The target is exodeoxyribonuclease III from Betaproteobacteria, or possibly one domain of it. The site comprises strands near both ends of the chain, with neighbouring helical and loop residues.

Target sequence: MPKIVSANLNGIRSAAKKGFFEWLQKEAPDFVCVQELKAQAADMTEDFLAPAGYVGHFHYAQKKGYSGVGVYSRRQPDSVRIGFGNTEFDDEGRYVECDYGDLTVISVFGRSCCWLF

Starting nanobody, numbered sequentially along its chain: EVQLVESGGGLVQPGGSLRLSCAASGRTSSIYAAGWYRQAPGKGRELVAGIRWSSGDTGYADSVKGRFTISRDNAKNTLYLQMNSLRPEDTAVYYCAFLLVTRAEFGEIIELYWGQGTLVTVSS

The two are predicted to dock like this:
């Protein structure tokens, strides 16, 4: 079974200072769903976008310092879907779906926190 | 650190009943949610039923609604699946899954744990 983890970062820049990416390298999960990036594309460094051994896919909110979700994985997805397809909800950066053929990993944030499938 | 032990599978005739159990041991003080998945031969793993641990809110796949009931015992850290009116198409390996919450310095982590599976065969 793949090792799957979900993490609410409460800010990816803050989480980086607190050891998130060191934890990522040490524990080396196959998939990590992240929530509460609290960053936009312009705030993301290469180290955040593609940490060693991982690819990342993200959905950012339009509001700065708010929301945002992503999936880190050790292999390329076959397809990626960003957003629910509803502009009212998609402005808040709450949904990214990565399909790998044999499984689908979804990072979502709402009332019930993220799920992995 | 966390171990899941499934039991209750077996052979049963169509229309029969089985009750599956999944006991979690080790670091289990932070269970967020749990559920049952099944995998029939040659098919992908599908969600059967899920329960939010604190609230008790449940959800079911359409194929089992009205026949299966998920429940948990908070004191025993045990998840149950009552399966009634069983059909041959319910034949599968059934897996329990737990979502456990851990607090790390950088944030809140939810880890998915799987049982090893228990075989349910519904056949004449």
């Amino acid at each position: 079974m793949p090792k799957i983890v979900s993490a609410n970062l409460n800010g990816i820049r803050s989480a980086a200072k607190k050891g998130f990416f060191e934890w990522l390298q040490k524990e080396a999960p196959d998939f990590v769903c992240v929530q509460e990036l609290k960053a936009q594309a312009a705030d993301m460094t290469e180290d955040f976008l593609a940490p060693a051994g991982y690819v990342g896919h993200f959905h950012y909110a339009q509001k700065k310092g708010y929301s945002g979700v992503g999936v880190y994985s050790r292999r390329q997805p076959d397809s990626v879907r960003i957003g629910f397809g509803n502009t009212e909800f998609d402005d808040e950066g709450r949904y990214v779906e990565c399909d790998y053929g044999d499984l689908t990993v979804i990072s979502v944030f709402g009332r019930s926190c993220c799920w992995l499938f | 650190e966390v171990q899941l032990v499934e039991s209750g599978g077996g052979l049963v005739q169509p229309g029969g009943s089985l009750r599956l159990s999944c006991a979690a041991s080790g670091r289990t003080s932070s269970i967020y949610a749990a559920g049952w998945y099944r995998q029939a031969p040659g098919k992908g793993r599908e969600l059967v039923a899920g329960i939010r641990w604190s609230s008790g809110d449940t959800g079911y796949a359409d194929s089992v609604k009205g026949r299966f009931t998920i429940s948990r015992d908070n004191a025993k850290n045990t998840l149950y699946l009552q399966m009634n009116s069983l059909r041959p198409e319910d034949t599968a390996v059934y897996y329990c899954a737990f979502l456990l919450v851990t607090r790390a310095e950088f944030g809140e982590i939810i880890e998915l744990y799987w049982g090893q599976g228990t075989l349910v065969t519904v056949s004449s």

All structures and binding outcomes described here are computed, not measured.

Variant 1 changes binder CDR3: F to Y at position 106, E to D at 108 and I to V at 109. F106 rests against target A15, K18, F20 and W23, E108 pairs its backbone with target N8, and I109 contacts target V5, A7 and W23. As a result of these replacements, predicted affinity falls sharply. No reliable pose emerges, suggesting that this segment is sensitive even to conservative changes.

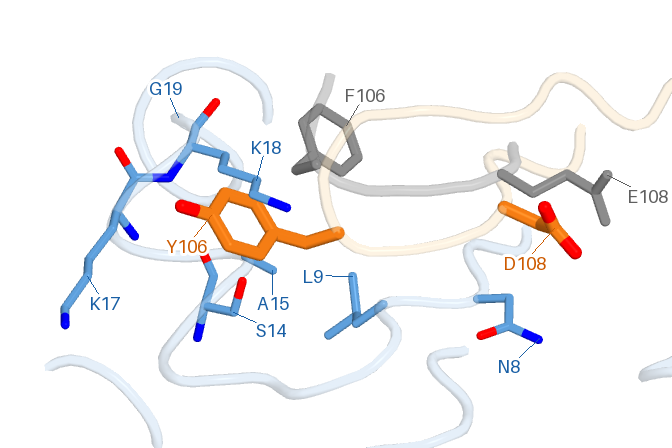
F to Y at 106 and E to D at 108, overlaid on the earlier pose, with old side chains gray, new ones orange and target residues, including N8, A15 and K18, blue. Each close-up shows one of several predicted models, with close polar atoms joined by dashes; a bond that most other predictions lack is treated as absent in the text.

Variant 2 pairs F to Y at position 106 with L to I at 99, where leucine contacts target W115. Put simply, the binder is predicted to stick far less tightly. Its placement is uncertain. The added hydroxyl may suit the largely nonpolar patch poorly, although it is never tested alone.

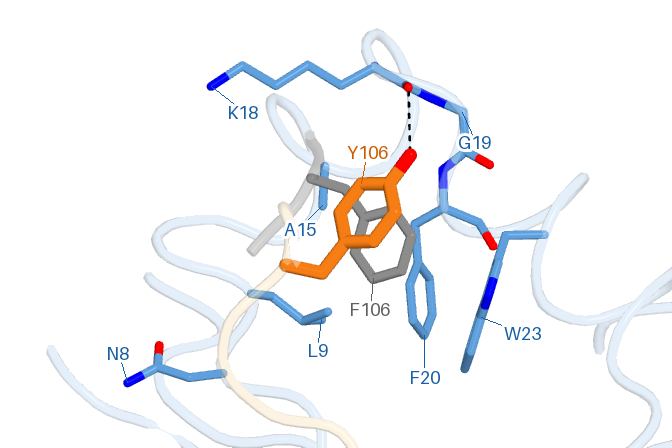
F to Y at 106, beside target A15, K18, F20 and W23.

Variant 3 makes Y to L at position 32, R to K at 52, F to I at 106 and E to Y at 108. Y32 contacts target S112, which R52 grazes. The predicted outcome for target engagement is a large loss. No dependable pose remains, possibly because isoleucine cannot reproduce the flat ring at 106.

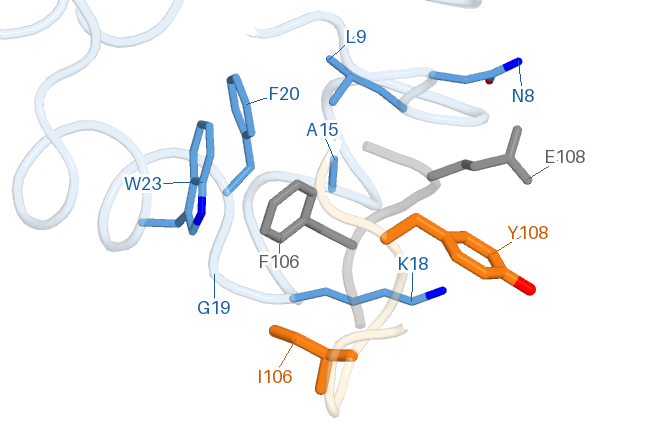
F to I at 106 and E to Y at 108, overlaid on the earlier pose near target N8, F20 and W23.

Variant 4 makes A to S at position 33 and E to Q at 111, which contact target W115 and V5, respectively. With these in place, the binder roughly matches the working design in predicted binding, and neither is kept. S33 loses steady contact, but Q111 still meets target V5, suggesting that this packing needs no charge.

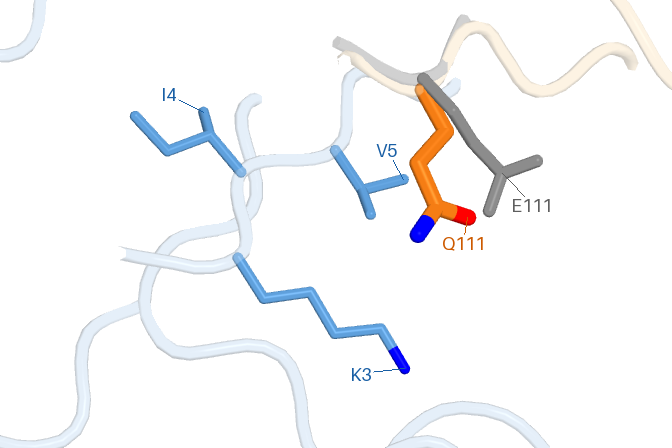
E to Q at 111, beside target K3, I4 and V5.

Variant 5 examines R to D at position 52, E to D at 105, F to A at 106 and I to F at 110. E105 grazes target K18, and I110 hydrogen-bonds to target S6, backbone to backbone. Predicted binding is greatly diminished. The binder cannot be placed reliably, and losing the ring at 106 is one plausible cause.

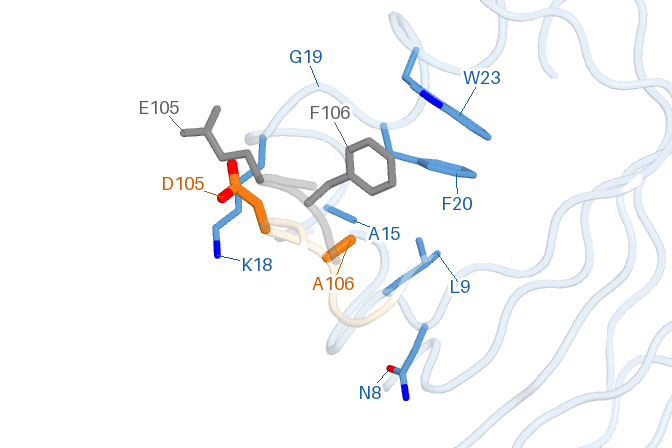
F to A at 106 and E to D at 105, overlaid on the earlier pose near target K18, F20 and W23.

Variant 6 makes R to L at position 52, I to V at 109 and G to P at 107, where glycine brushes target N8. As a result, predicted affinity decreases. The pose is uncertain; proline may constrain the loop, or valine may underfill isoleucine's space.

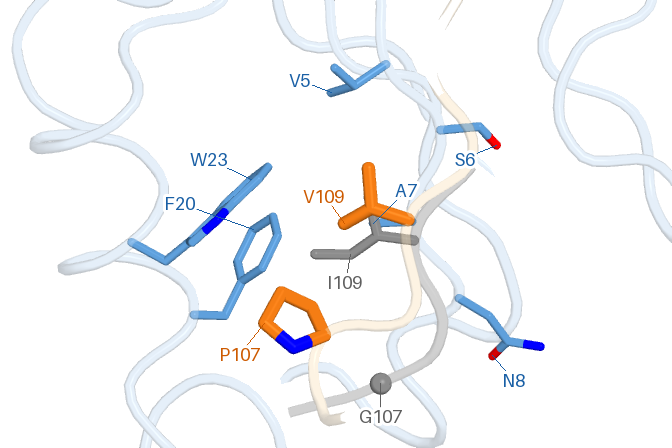
I to V at 109 and G to P at 107, near target V5, N8 and W23.

Variant 7 makes L to W at position 99 and G to M at 107, next to target W115 and N8, respectively. The binder is predicted to stick more tightly, and this becomes the working design. W99 contacts target I4 and C114, while M107 reaches target L9. Framework Y37 and L47 gain contacts with target L116 and F117. Both larger side chains probably bury more nonpolar surface, though their contributions cannot be separated.

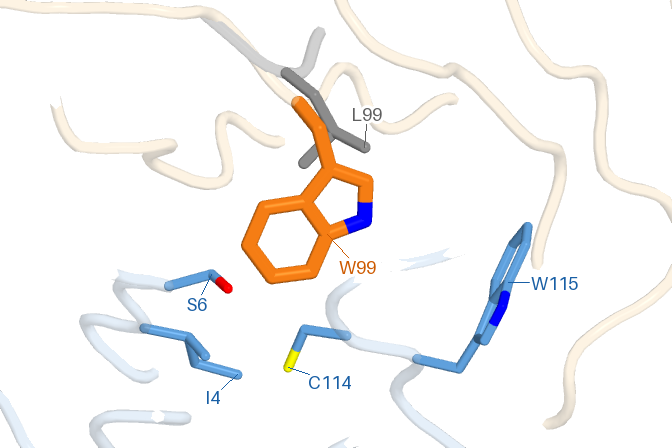
L to W at 99, among target I4, S6, C114 and W115.

Variant 8 makes Y to R at position 32, D to V at 57, E to L at 105 and L to A at 112. Y32 contacts target C113, D57 and E105 form salt bridges with target R111 and K26, and L112 lies against target I4 and L116. The predicted outcome for engagement is a loss. A112 keeps the backbone hydrogen bond to target I4, but its packing and both salt bridges disappear, any of which could contribute.

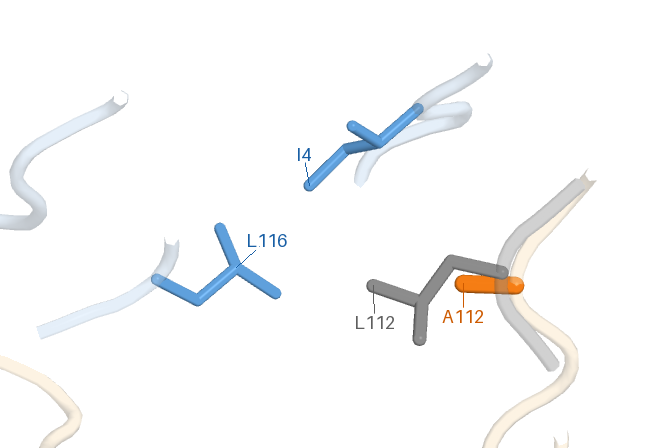
L to A at 112, beside target I4 and L116.

Variant 9 makes W to D at position 99, R to G at 103, A to S at 104 and M to G at 107. W99 and M107 cover target I4, C114 and L9, A104 meets target W23, and R103 has no steady partner. With these replacements, the binder is predicted to underperform the working design. The pose shifts and the new residues at most graze the target, consistent with lost hydrophobic burial.

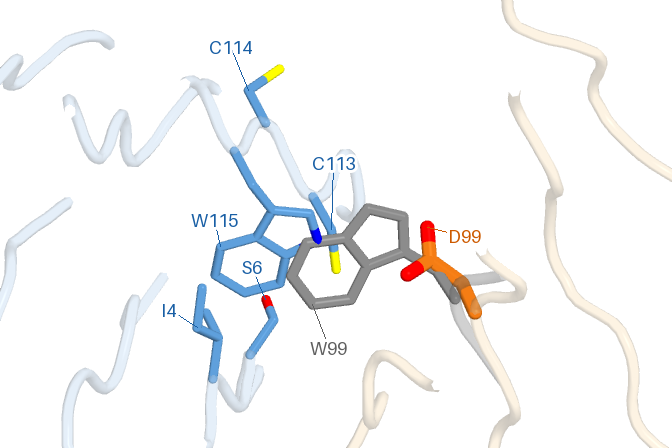
W to D at 99, near target I4, C113, C114 and W115.

Variant 10 examines A to Y at position 97, L to F at 100 and R to G at 103, none previously in steady contact. Predicted binding is enhanced, and all three are carried forward. In a shifted pose, Y97 meets target W115 and framework R45 meets target L116 and F117, while binder Y37 releases target L116. Aromatic packing may help, but no replacement is isolated.

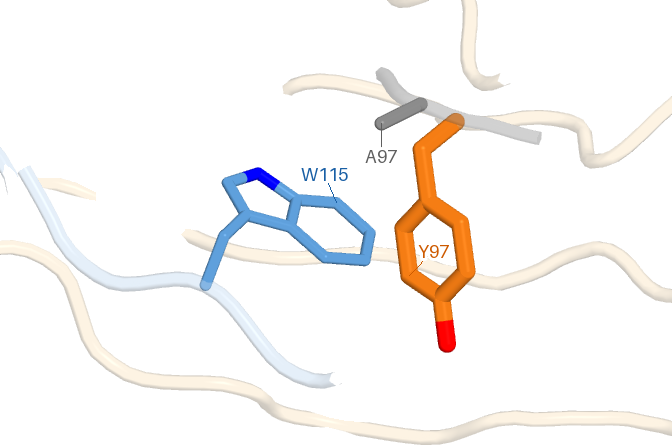
A to Y at 97, beside target W115.

Variant 11 makes R to Q at position 52, F to I at 98, V to P at 101 and E to D at 105, all currently without steady target contact. As a result, predicted affinity increases, giving a new working design. The new residues also lack steady contacts, so the effect is probably indirect, perhaps through loop shape. Binder W99, T102 and W114 gain packing with target C114, W23 and L116, respectively.

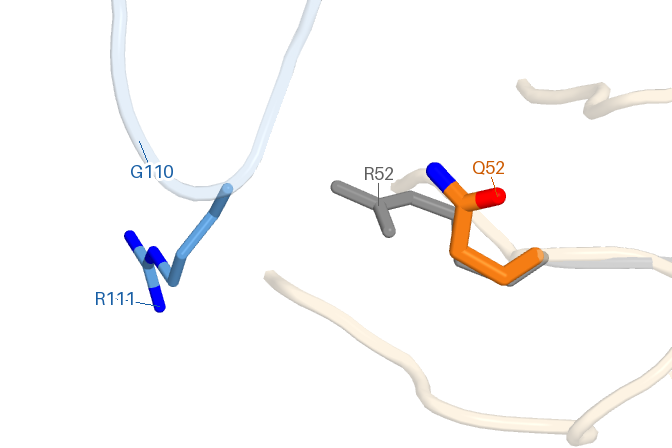
R to Q at 52, with target G110 and R111.

Variant 12 makes Y to D at position 32 and I to V at 109. Y32 grazes target C113, while I109 nestles among target V5, A7, F20 and W23. Put simply, the binder is expected to stick less tightly. D32 brushes target R111, and V109 loses target A7 and F20, suggesting that valine is too short.

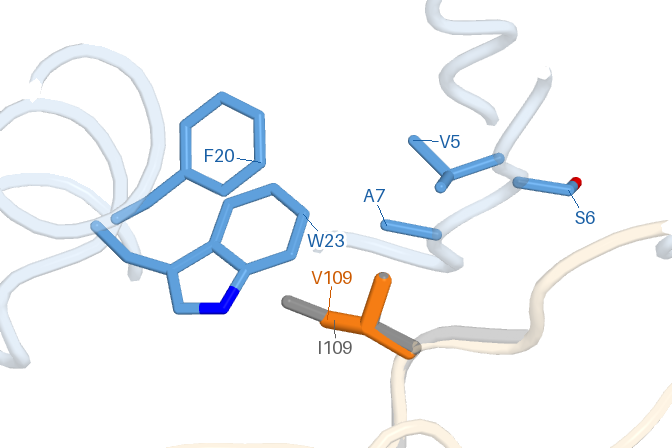
I to V at 109, among target V5, A7, F20 and W23.

Variant 13 makes Y to L at position 32, T to V at 102, I to S at 109 and L to D at 112. T102 and I109 share target W23, and L112 contacts target I4 and L116. The predicted outcome is a large loss of engagement. No trustworthy pose results, plausibly because polar groups replace two hydrophobic anchors.

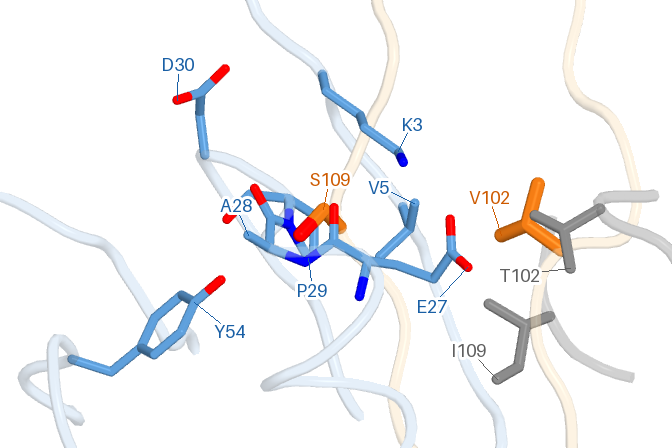
I to S at 109 and T to V at 102, overlaid on the earlier pose, with target K3, V5 and E27.

Variant 14 makes L to V at position 112, against target I4 and L116, and Y to R at 113, which grazes target M1. With both in place, the binder trails the working design in predicted binding. R113 has no steady partner. V112 retains the backbone bond and packing with target I4 but exchanges target L116 for W115, so leucine's reach may matter.

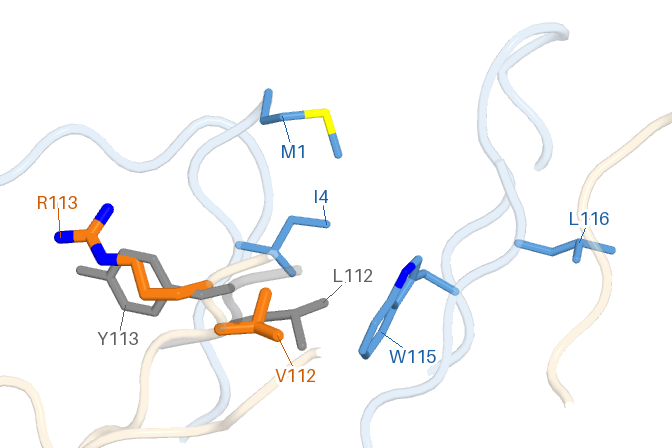
L to V at 112 and Y to R at 113, near target M1, I4, W115 and L116.

Variant 15 examines S to F at position 29, Q to R at 52 and W to K at 99. Only W99 has steady contacts, with target V5, S6 and C114. Modelled binding is severely diminished. K99 merely brushes target C114 and W115; a flexible, charged chain probably substitutes poorly for the broad indole ring.

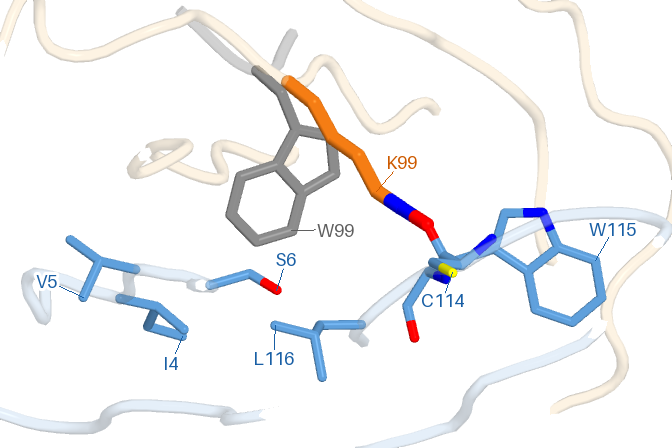
W to K at 99, near target V5, S6, C114 and W115.

Variant 16 makes M to E at position 107 and I to E at 109. M107 contacts target L9, A15 and F20, adjoining the patch that I109 fills. As a result of the pair, predicted affinity drops steeply. E107 instead meets target N10, and E109 retains only target W23, likely reflecting the cost of burying carboxylates.

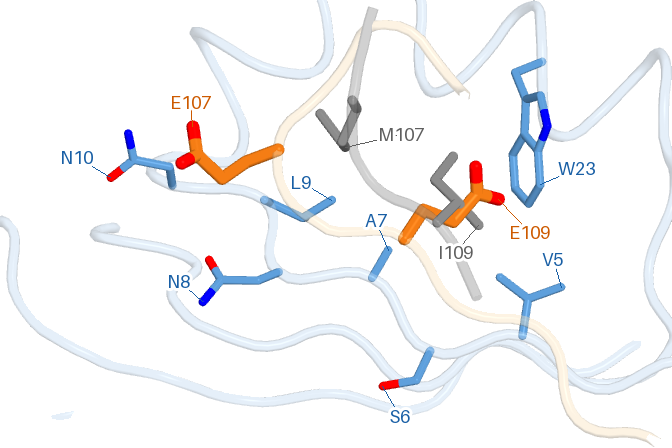
M to E at 107 and I to E at 109, near target V5, L9, N10 and W23.

Variant 17 combines I to E at position 109 with Y to D at 32 and A to K at 104, where the old residues graze target C113 and W23. The binder is predicted to stick far less tightly. D32 forms a salt bridge with target R111, K104 still grazes target W23, and E109 keeps only target V5. The bridge apparently cannot repay the lost packing.

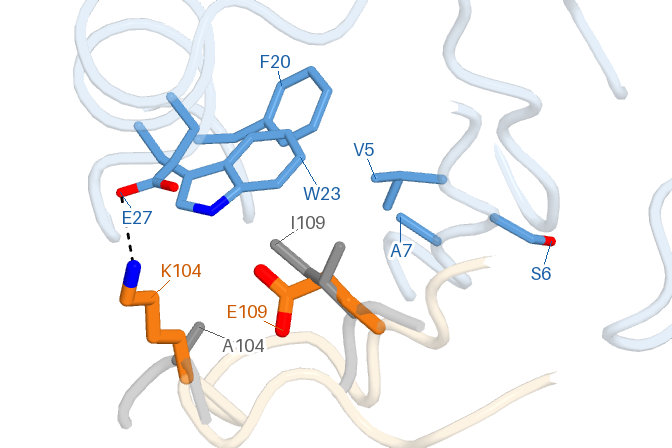
I to E at 109 and A to K at 104, near target V5, F20, W23 and E27.

The best design is variant 11, which also carries the replacements from variants 7 and 10. It has a confidently modelled interface and is predicted to bind far better than the starting nanobody.

Final sequence: EVQLVESGGGLVQPGGSLRLSCAASGRTSSIYAAGWYRQAPGKGRELVAGIQWSSGDTGYADSVKGRFTISRDNAKNTLYLQMNSLRPEDTAVYYCYIWFPTGADFMEIIELYWGQGTLVTVSS

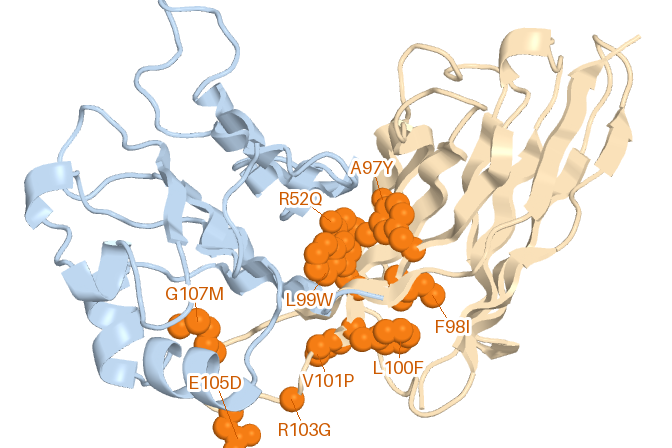
The final complex, with the target pale blue, the binder pale orange and side chains that differ from the start as orange spheres.

The predictions favor a CDR3 that pairs with the target's first strand and covers the surrounding nonpolar surface. Binder I110 and L112 supply backbone hydrogen bonds to target S6 and I4. The favored side chains are phenylalanine at 106 against target F20 and W23, methionine at 107 by target L9, isoleucine at 109 spanning target V5, A7, F20 and W23, tryptophan at 99 between target S6 and C114, and leucine at 112 between target I4 and L116. Framework R45, L47 and W114 cover the target's chain ends, while binder position 111 appears to tolerate a neutral amide. Although the evidence comes from combined replacements, the predictions argue against replacing F106, shortening 109 or 112, or placing charge at 99, 107, 109 or 112.